The target is an N-acetylmuramoyl-L-alanine amidase from Hyphomicrobiales.

Target sequence: MSTRASSRCSRIRPSLNIAPTRRSAKLSSRSSPAPTSRTRTIRPINELIWHCTATPEGREISVKEIDAWHRARGWSGIGYHKVVHLDGTVSDGRPEAQIGAHVAGRNSGTIGYVYVGGLAKDAKTPKDTRTEAQKATMMALTRAAIAKYGLKRVSGHNQYASKACPSFDVRKDPLGRLV

Starting nanobody, numbered sequentially along the chain: QVQLQESGGGLVQAGGSLRLSCAASERLSKNMVMGWFRQGPGKEREFAAAILWSGGFTYYADSVKGRFTISRDNDKNTVYLQMNSLKPDDTAVYYCAAGKIFYFYQILTSDGYKYWGQGTQVTVSS

Co-folded model of the target and the binder:
């Protein structure tokens, strides 16, 4: 698992592909079938793991671009559940009811949130690039997730892999003291 | 094995435009990136532009942003580099490259690319 690669935040390998829905194949009168189909599954979520996109400081990246990168690796789509953009706005990724693809061996009981950034402008050197808006949003999202799921743990990818992602130590950050 | 064939290089006056093409010998998979590197006189080969085959997202070196545009034609397995507002500093041999990229930083370095074209000369006169 450990690589000398660089301590760069890296994209995680995809989790297993999903099964098709059982009878939701109807033409939708709305753009998508409601996830309230009879196959809805409630999964336990006990931990939030923070990530960075491993992209240069100041460079925005959309959910569509992250999704494209993850699909290009052979994954079913974006593996993160929420994305915190440079201006602090939030985009949804994979629905939180679905198991993500963000930390090998730890996807099933967790949610993965990512902030845009994590490298210096040289696109190589790990750096805590969080804007003040991102810091505020990350705190708010973490508090909301703790309340929603009763989380036992808030952590960073680098606690489970030999890499720099999320380019700061969650344990020493206010985020890690919320639980 | 993917073979890459560049075309479109030549001599152009400063302020002018050129369009480079690079055709791949076989269909590119969705996890491929194709891009352009350039090597000016006495310089190291440097990244210029790239396109992720899946989704069509593009990446540019700061030195060419706003002047160069990379695009692709999936049916022809071809990428293009439209070079506008050319400057003498753009004079270089331009190499088409392709590779499978797992991390963002690999787009920017030649080590991330397995397949290379022969290069085409672009010369910008003042």
């Amino acid at each position: 698992m450990s690589t000398r690669a660089s301590s760069r935040c890296s994209r995680i390998r995809p989790s297993l592909n999903i099964a098709p829905t059982r009878r939701s194949a109807k033409l939708s009168s709305r753009s998508s079938p409601a996830p309230t189909s009879r196959t809805r599954t409630i999964r336990p979520i006990n931990e939030l793991i923070w990530h960075c996109t491993a992209t240069p400081e100041g460079r925005e990246i959309s959910v569509k671009e992250i999704d494209a990168w993850h699909r290009a690796r052979g994954w079913s789509g974006i593996g993160y559940h929420k994305v915190v953009h440079l201006d602090g706005t939030v985009s949804d990724g994979r629905p939180e009811a679905q198991i993500g693809a963000h930390v090998a061996g730890r996807n099933s009981g967790t949610i993965g949130y990512v902030y845009v950034g994590g490298l210096a402008k040289d696109a190589k050197t790990p750096k805590d690039t969080r804007t003040e808006a991102q810091k505020a949003t990350m705190m708010a999202l973490t508090r909301a997730a703790i309340a929603k799921y009763g989380l036992k743990r808030v952590s960073g990818h680098n606690q489970y892999a030999s890499k720099a992602c999320p380019s700061f130590d969650v344990r020493k950050d206010p985020l890690g003291r919320l639980v | 094995q993917v073979q890459l064939q560049e075309s479109g290089g030549g001599l152009v006056q400063a302020g002018g435009s050129l369009r480079l093409s690079c055709a791949a010998s076989e269909r590119l998979s969705k996890n491929m990136v194709m891009g352009w590197f350039r090597q000016g006189p006495g310089k190291e080969r440097e990244f210029a532009a790239a396109i992720l085959w899946s989704g069509g997202f593009t990446y540019y070196a700061d030195s060419v942003k706003g002047r160069f545009t990379i695009s692709r034609d999936n049916d022809k397995n071809t990428v293009y580099l439209q070079m506008n507002s050319l400057k003498p500093d753009d004079t270089a041999v331009y190499y088409c490259a392709a590779g499978k990229i797992f991390y963002f930083y690999q787009i920017l370095t030649s080590d991330g690319y397995k397949y290379w074209g022969q290069g085409t000369q672009v010369t910008v006169s003042s």

Binding was never measured, and every structure and outcome here is a computed prediction.

## Variant 1: Phe57Trp + Thr109Asn

The starting nanobody is the first reference. Its CDR2 residue Phe57 lies against Lys64, Glu65 and Ala68 on a target helix, while Thr109 in CDR3 makes no lasting contact. The variant is predicted to be affinity-lowering and is dropped.

Trp57 touches target Glu65 and Trp69 instead, and Asn109 stays off the target. The nanobody shifts, and its Tyr59 loses its hydrogen bonds to those same target residues. The bulkier indole may force this rearrangement, though the swaps are not tested separately.

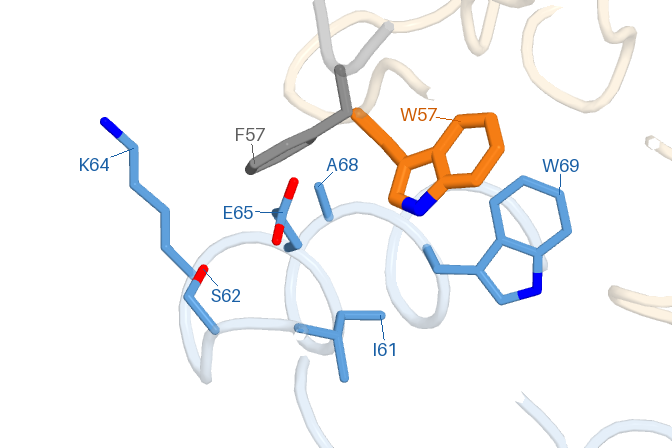
Phe57Trp near target Lys64, Glu65, Ala68 and Trp69, with the old side chain gray, the new one orange and target residues blue. Here and below, any dashes link polar atoms that lie close in one sampled model; a bond that most other predictions lack is treated as absent in the text.

## Variant 2: Asn31Arg + Phe104Tyr

Asn31 in CDR1 touches target Ala72. Phe104 in CDR3 rests on the target's loop residues Thr55, Pro56 and Arg59, and on Trp69. The pair leaves predicted affinity about as it is, so the reference stays.

Arg31 extends to target Gly74. Tyr104 keeps the ring's contacts and adds a hydrogen bond to target Arg59. Such a bond may only repay the cost of taking a hydroxyl out of water.

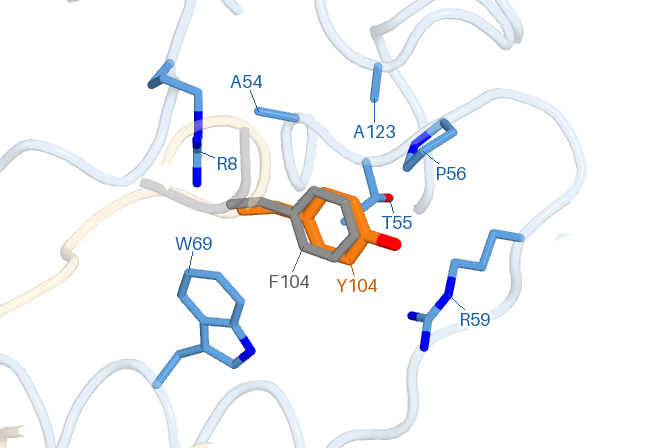
Phe104Tyr beside target Thr55, Pro56, Arg59 and Trp69.

## Variant 3: Asn31Arg + Ser54Ile

The binder's Asn31 meets target Ala72, and its CDR2 residue Ser54 only grazes Ala68 and Ala72. Predicted binding far surpasses that of the reference, and this variant takes its place.

Arg31 still touches Ala72, while Ile54 settles against target Ala68, Arg71 and Ala72. Alanines leave a shallow nonpolar patch on a helix, which isoleucine can cover better than serine can. Since Arg31 brought no evident gain in variant 2, Ile54 is the likelier contributor, although it is not tested alone.

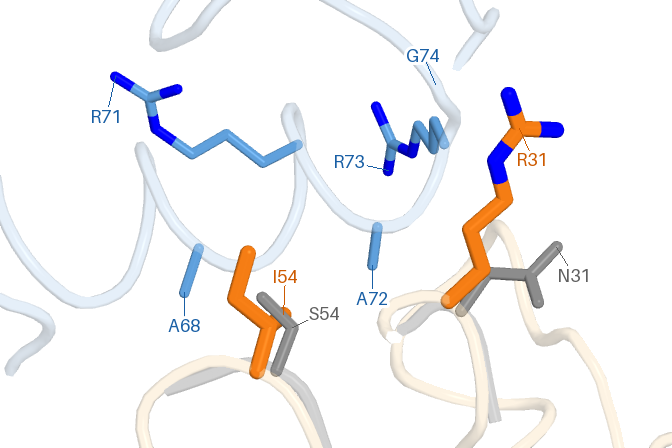
Asn31Arg + Ser54Ile along target Ala68, Arg71, Ala72, Arg73 and Gly74.

## Variant 4: Phe102Val + Phe104Tyr

In CDR3, Phe102 leans on target Arg73 and forms a backbone hydrogen bond with it. Phe104 covers target Thr55, Pro56 and Arg59. The model marks this variant as affinity-lowering, and it is set aside.

Val102 keeps both interactions, and Tyr104 again bonds to target Arg59, so the contacts do not explain the loss. Tyr104 appeared harmless earlier, which casts suspicion on valine, whose branched side chain might suit this loop's shape poorly.

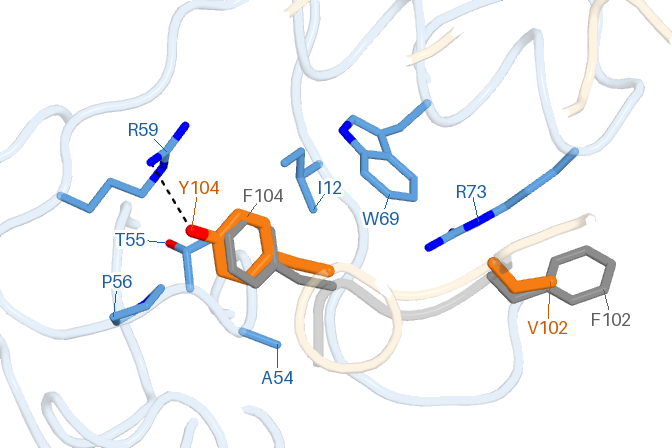
Phe102Val + Phe104Tyr with target Thr55, Pro56, Arg59 and Arg73.

## Variant 5: Tyr103Ile + Phe104Glu

The binder's Tyr103 touches Arg4 near the target's N-terminus, and Phe104 sits on target Thr55, Pro56 and Arg59. These swaps greatly weaken predicted affinity and are not kept.

Ile103 touches target Thr3 instead. Glu104 forms a salt bridge with target Arg59, but leaves Thr55 and Pro56 and comes near the negatively charged Glu65. Binder Ile101 also loses target Trp69. Lost ring packing and charge repulsion plausibly outweigh the salt bridge.

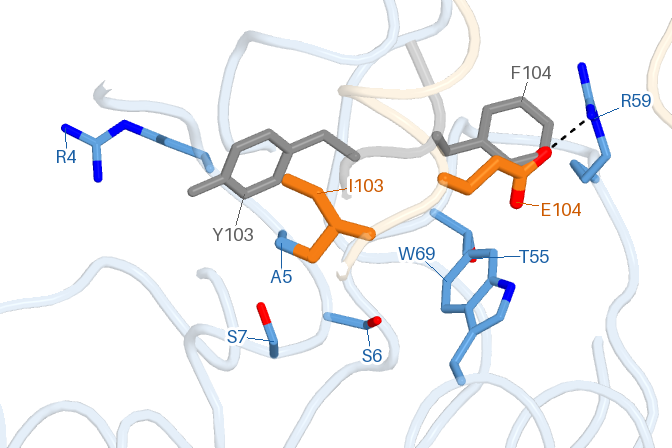
Tyr103Ile + Phe104Glu near target Arg4, Thr55, Arg59 and Trp69.

## Variant 6: Tyr105His + Ile107Leu

Both positions are in CDR3, where Tyr105 brushes target Ala123 and Ile107 rests against target Trp69. Modelled binding exceeds that of the reference, and the variant becomes the new reference.

His105 lightly touches target Leu119 and Ala123, and Leu107 remains on Trp69. These nearly unchanged contacts do not account for the gain. Leucine may fit the indole better, but neither swap can be credited alone.

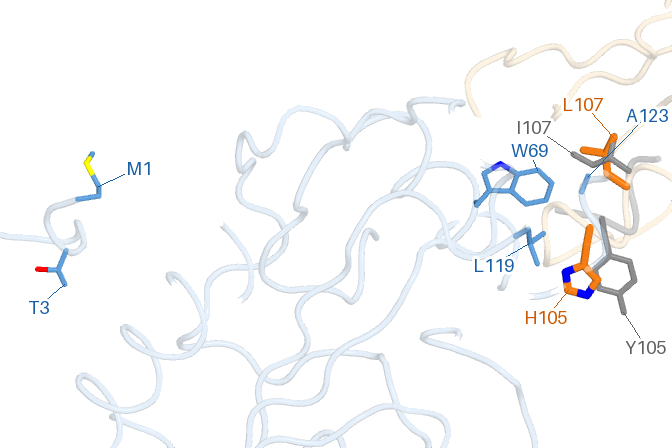
Tyr105His + Ile107Leu with target Trp69, Leu119 and Ala123.

## Variant 7: Leu52Met + Tyr103Pro

Leu52 in CDR2 contacts target Ala68 and Trp69, and in this reference Tyr103 lies against target Arg73. The variant is computed to be strongly affinity-lowering and is discarded.

Met52 keeps leucine's partners. Pro103 has no stable contact, and the neighboring Phe102 loses its backbone hydrogen bond to target Arg73. Proline restricts the backbone and lacks an amide hydrogen, so it may distort this part of CDR3, though methionine could share the blame.

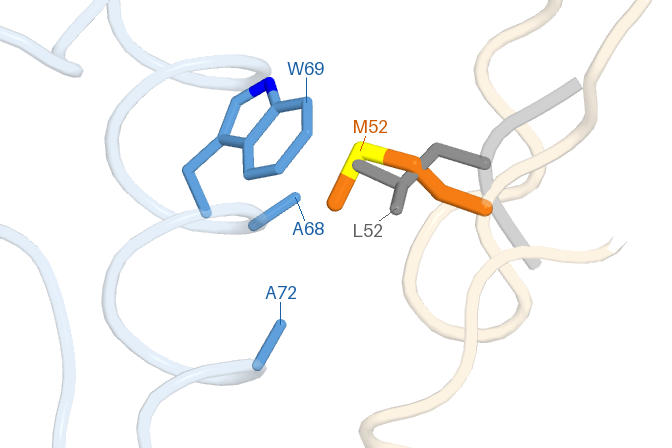
Leu52Met beside target Ala68, Trp69 and Ala72.

## Variant 8: Ile54Pro + Phe57Met

The binder's Ile54 covers target Ala68, Arg71 and Ala72, and Phe57 covers Lys64, Glu65 and Ala68 along the same helix. The swaps sharply reduce predicted affinity, and the reference stands.

Pro54 only skims Arg71 and Ala72, while Met57 retains the ring's partners. The pose moves, and binder Arg31 loses a hydrogen bond to the backbone of target Ala72. Uncovering the alanine patch is a likely cost, perhaps compounded by trading a rigid ring for a flexible chain.

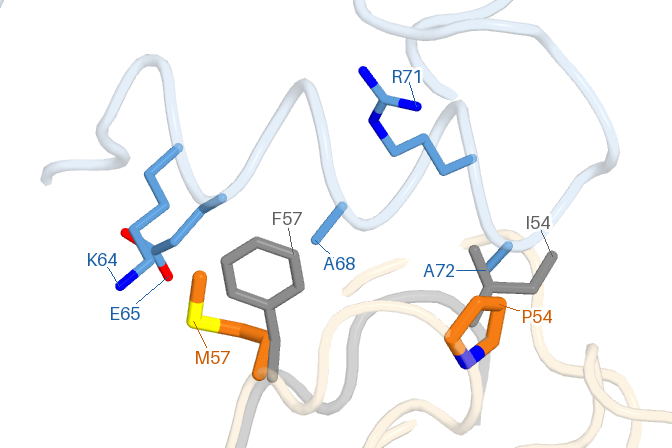
Ile54Pro + Phe57Met with target Lys64, Glu65, Ala68, Arg71 and Ala72, the old binder laid onto the new pose.

## Variant 9: Tyr59Asn + His105Val

The binder's CDR2 residue Tyr59 contacts target Arg59, Glu65 and Trp69, hydrogen bonding to Glu65 and Trp69. His105 just reaches target Leu119 and Ala123. Predicted binding falls far behind that of the reference, which is retained.

The model cannot place this variant reliably, so there are no new contacts to interpret. Asparagine can form hydrogen bonds but lacks tyrosine's reach and flat surface, making it a likelier cause than the peripheral valine.

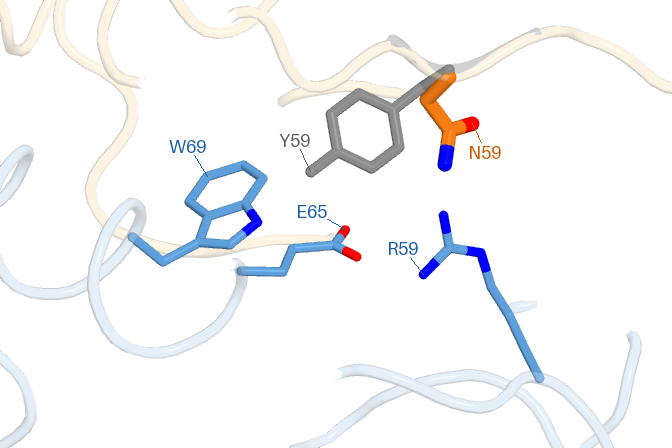
Tyr59Asn near target Arg59, Glu65 and Trp69, the variant laid onto the earlier design's pose.

## Variant 10: Ile54Trp + Phe104Glu

Binder Ile54 sits on target Ala68, Arg71 and Ala72, and Phe104 on target Thr55, Pro56 and Arg59. The prediction classes this variant as strongly affinity-lowering, and it goes no further.

Trp54 loses Ala72, the pose shifts, and binder Tyr59 no longer rests against target Glu65. Glu104 again pairs with target Arg59 while approaching Glu65. The repeated loss with glutamate suggests that one should check every nearby charge before counting on a salt bridge. Tryptophan may also be too large for the alanine patch.

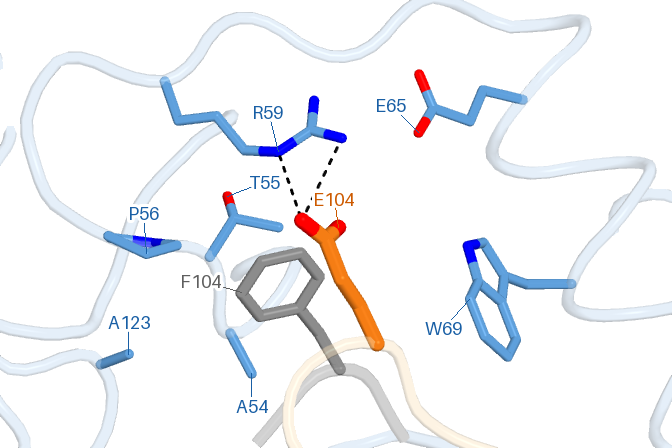
Phe104Glu among target Thr55, Pro56, Arg59, Glu65 and Trp69.

## Variant 11: Phe102Pro + Phe104Tyr

Binder Phe102 touches target Ala72 and Arg73, with a backbone hydrogen bond to the latter. Phe104 lies over target Thr55, Pro56 and Arg59. The pair leaves computed affinity roughly unchanged and is not adopted.

The pose shifts, and Pro102 gives up the packing but keeps the backbone bond. Tyr104 bonds to target Arg59 and touches Trp69, which binder Ile101 loses. Position 102 apparently can do without an aromatic ring, and backbone geometry may be why proline fares better here than valine did.

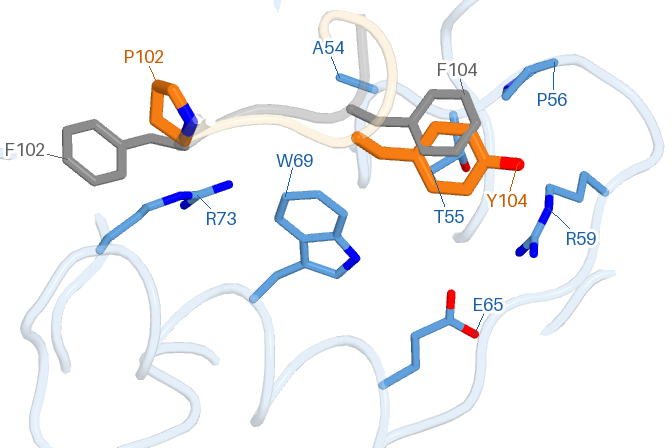
Phe102Pro + Phe104Tyr with target Thr55, Pro56, Arg59, Trp69 and Arg73.

## Variant 12: Arg31Lys + Phe104Thr

In the reference, Arg31 hydrogen bonds to the backbone of target Ala72 and Arg73 and touches Ala72 and Gly74. Phe104 spans target Thr55, Pro56 and Arg59. Predicted binding trails that of the reference, so neither swap is kept.

Lys31 retains only the Ala72 contact, and Thr104 touches only target Trp69. Lysine preserves the charge but lacks arginine's broad array of hydrogen bond donors, and threonine seems too small to cover the target loop. Either could explain the decline.

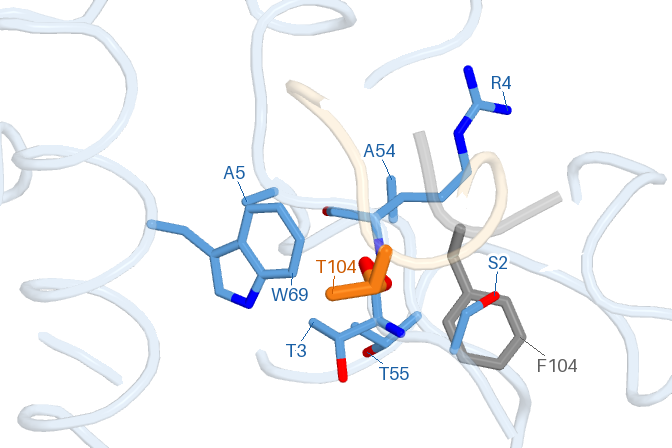
Phe104Thr near target Ala54, Thr55 and Trp69.

## Variant 13: Tyr103Phe + Phe104Tyr

Binder Tyr103 meets target Arg73, and Phe104 meets target Thr55, Pro56 and Arg59. This variant is predicted to be affinity-preserving, and the reference is unchanged.

Phe103 stays on Arg73 and also reaches target Arg8, while Tyr104 adds its usual bond to target Arg59. Both rings remain in contact, which suggests that they matter more than the hydroxyl on either.

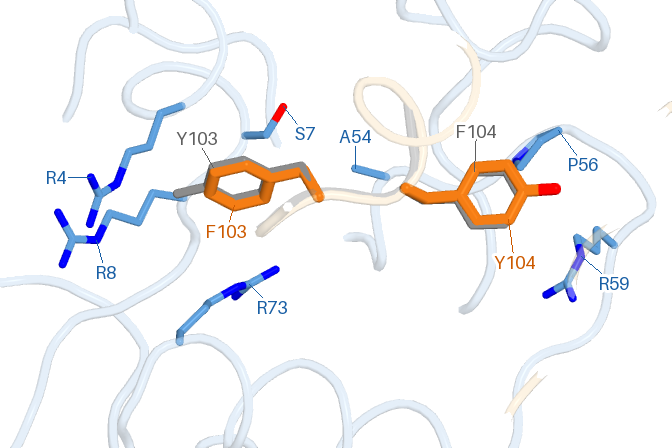
Tyr103Phe + Phe104Tyr with target Arg8, Pro56, Arg59 and Arg73, the old binder laid onto the new pose.

## Variant 14: Leu52Phe + Phe57Lys

Binder Leu52 nestles against target Ala68 and Trp69, and Phe57 against Lys64, Glu65 and Ala68. The swaps severely weaken modelled affinity and are dropped.

No trustworthy pose emerges, so any explanation is tentative. Phe52 may crowd the helix. Lys57 could pair with target Glu65, but it removes a ring and may bring positive charge close to target Lys64.

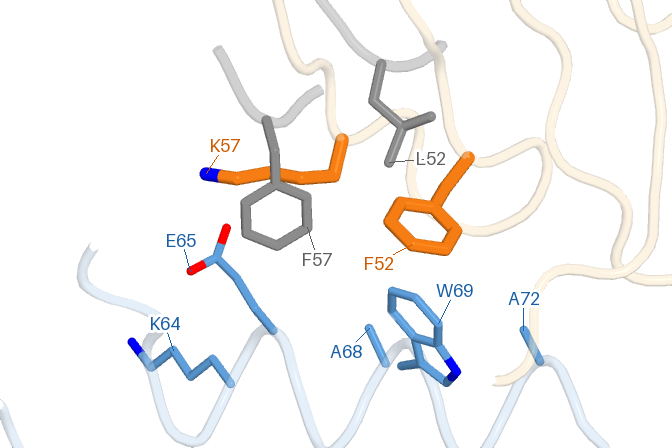
Leu52Phe + Phe57Lys near target Lys64, Glu65, Ala68 and Trp69.

## Variant 15: Arg31Phe + Leu52Met

Binder Arg31 bonds to the target backbone at Ala72 and Arg73, where the helix ends, and Leu52 touches target Ala68 and Trp69. Computed binding falls short of the reference, which stays in place.

Phe31 has no persistent contact, although binder Met32 now reaches Ala72. Met52 keeps leucine's partners. Phenylalanine cannot donate hydrogen bonds to the carbonyls exposed at a helix end, a plausible reason for the loss. Met52 has now appeared in two weaker variants, however, and may contribute.

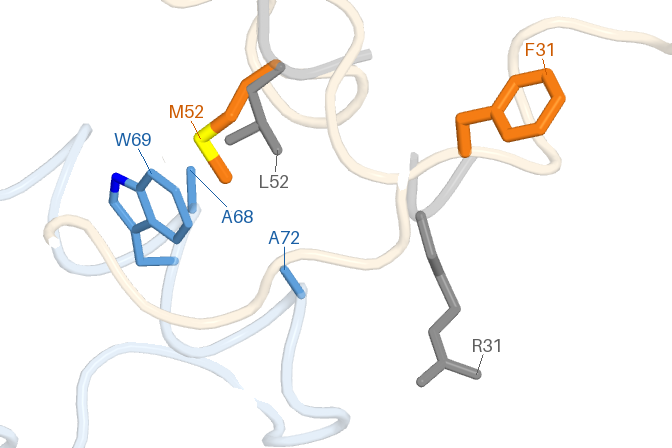
Arg31Phe + Leu52Met with target Ala68, Trp69 and Ala72, the old binder laid onto the new pose.

## Variant 16: Tyr59Ser + Leu108Met

Binder Tyr59 lies against target Arg59 and both touches and hydrogen bonds to Glu65 and Trp69. Leu108 in CDR3 has only a glancing contact with target Ala123. The variant is expected to be strongly affinity-lowering and is not carried forward.

As with Asn59, the model finds no dependable placement. Serine keeps a hydroxyl but presumably holds it too far from its partners. Seeing this with different companion swaps points to Tyr59 as an anchor.

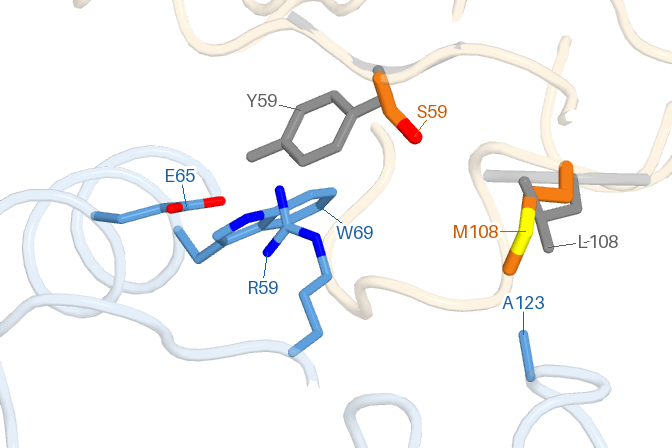
Tyr59Ser + Leu108Met near target Arg59, Glu65, Trp69 and Ala123, the variant laid onto the earlier design's pose.

## Variant 17: Phe57Tyr + Phe104Tyr

Binder Phe57 contacts target Lys64, Glu65 and Ala68, and Phe104 contacts target Thr55, Pro56 and Arg59. Predicted affinity stays much as it is, and the reference is kept.

Tyr57 holds the same partners, while Tyr104 bonds to target Arg59 and also reaches Ala123. Both sites seem to accommodate a hydroxyl without profiting from it.

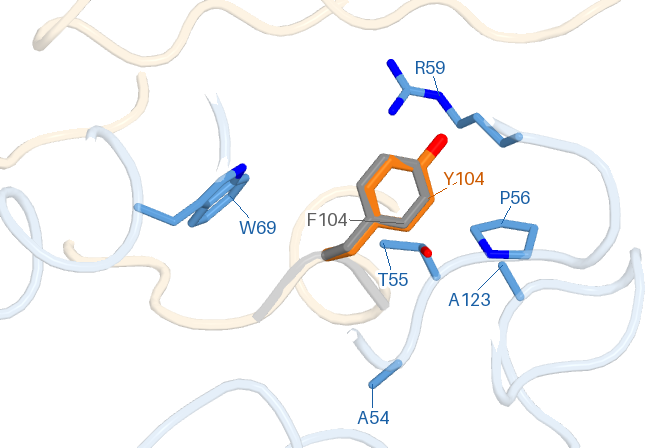
Phe104Tyr with target Thr55, Pro56, Arg59 and Ala123, the old binder laid onto the new pose.

## The final design

The best design is variant 6, which carries Asn31Arg + Ser54Ile + Tyr105His + Ile107Leu. Its interface is modelled with confidence, and it is predicted to bind far better than the starting nanobody.

Final sequence: QVQLQESGGGLVQAGGSLRLSCAASERLSKRMVMGWFRQGPGKEREFAAAILWIGGFTYYADSVKGRFTISRDNDKNTVYLQMNSLKPDDTAVYYCAAGKIFYFHQLLTSDGYKYWGQGTQVTVSS

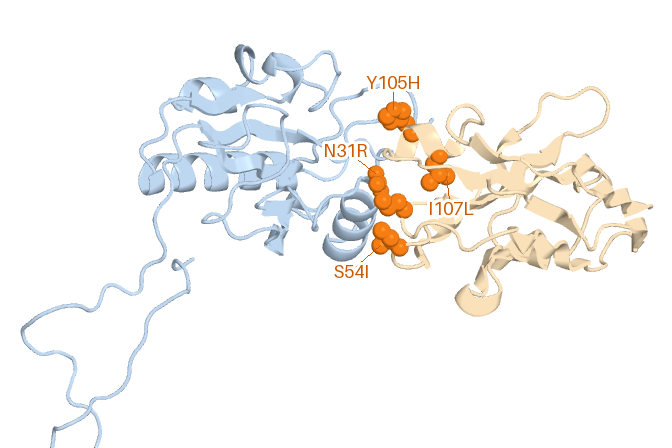
The whole final complex, with the target pale blue, the binder pale orange and side chains that differ from the start as orange spheres.

## What this target wants

The predictions favor close, mostly nonpolar coverage of the target helix from Lys64 to Arg73. Target Trp69 is central, met by binder Leu52, Tyr59, Ile101 and Leu107. Position 59 appears to need tyrosine's combination of ring, reach and hydroxyl. Isoleucine suits position 54 over the target's alanines, phenylalanine or tyrosine suits 57, and leucine is the safest choice at 52.

At the helix end, the models favor arginine at binder position 31 and a CDR3 shape that preserves the backbone bond from position 102 to target Arg73. Positions 103 and 104 do best with phenylalanine or tyrosine, the latter position covering target Thr55, Pro56 and Arg59. His105 and Leu107 are favored as a pair, for reasons that remain unclear.

Because swaps came in pairs, the cautions are inferences. The predictions argue against short side chains at binder position 59, glutamate or threonine at 104, valine at 102, proline at 54 or 103, tryptophan at 54 or 57, and lysine at 57. They favor a good fit to the target's surface over an extra hydrogen bond or salt bridge.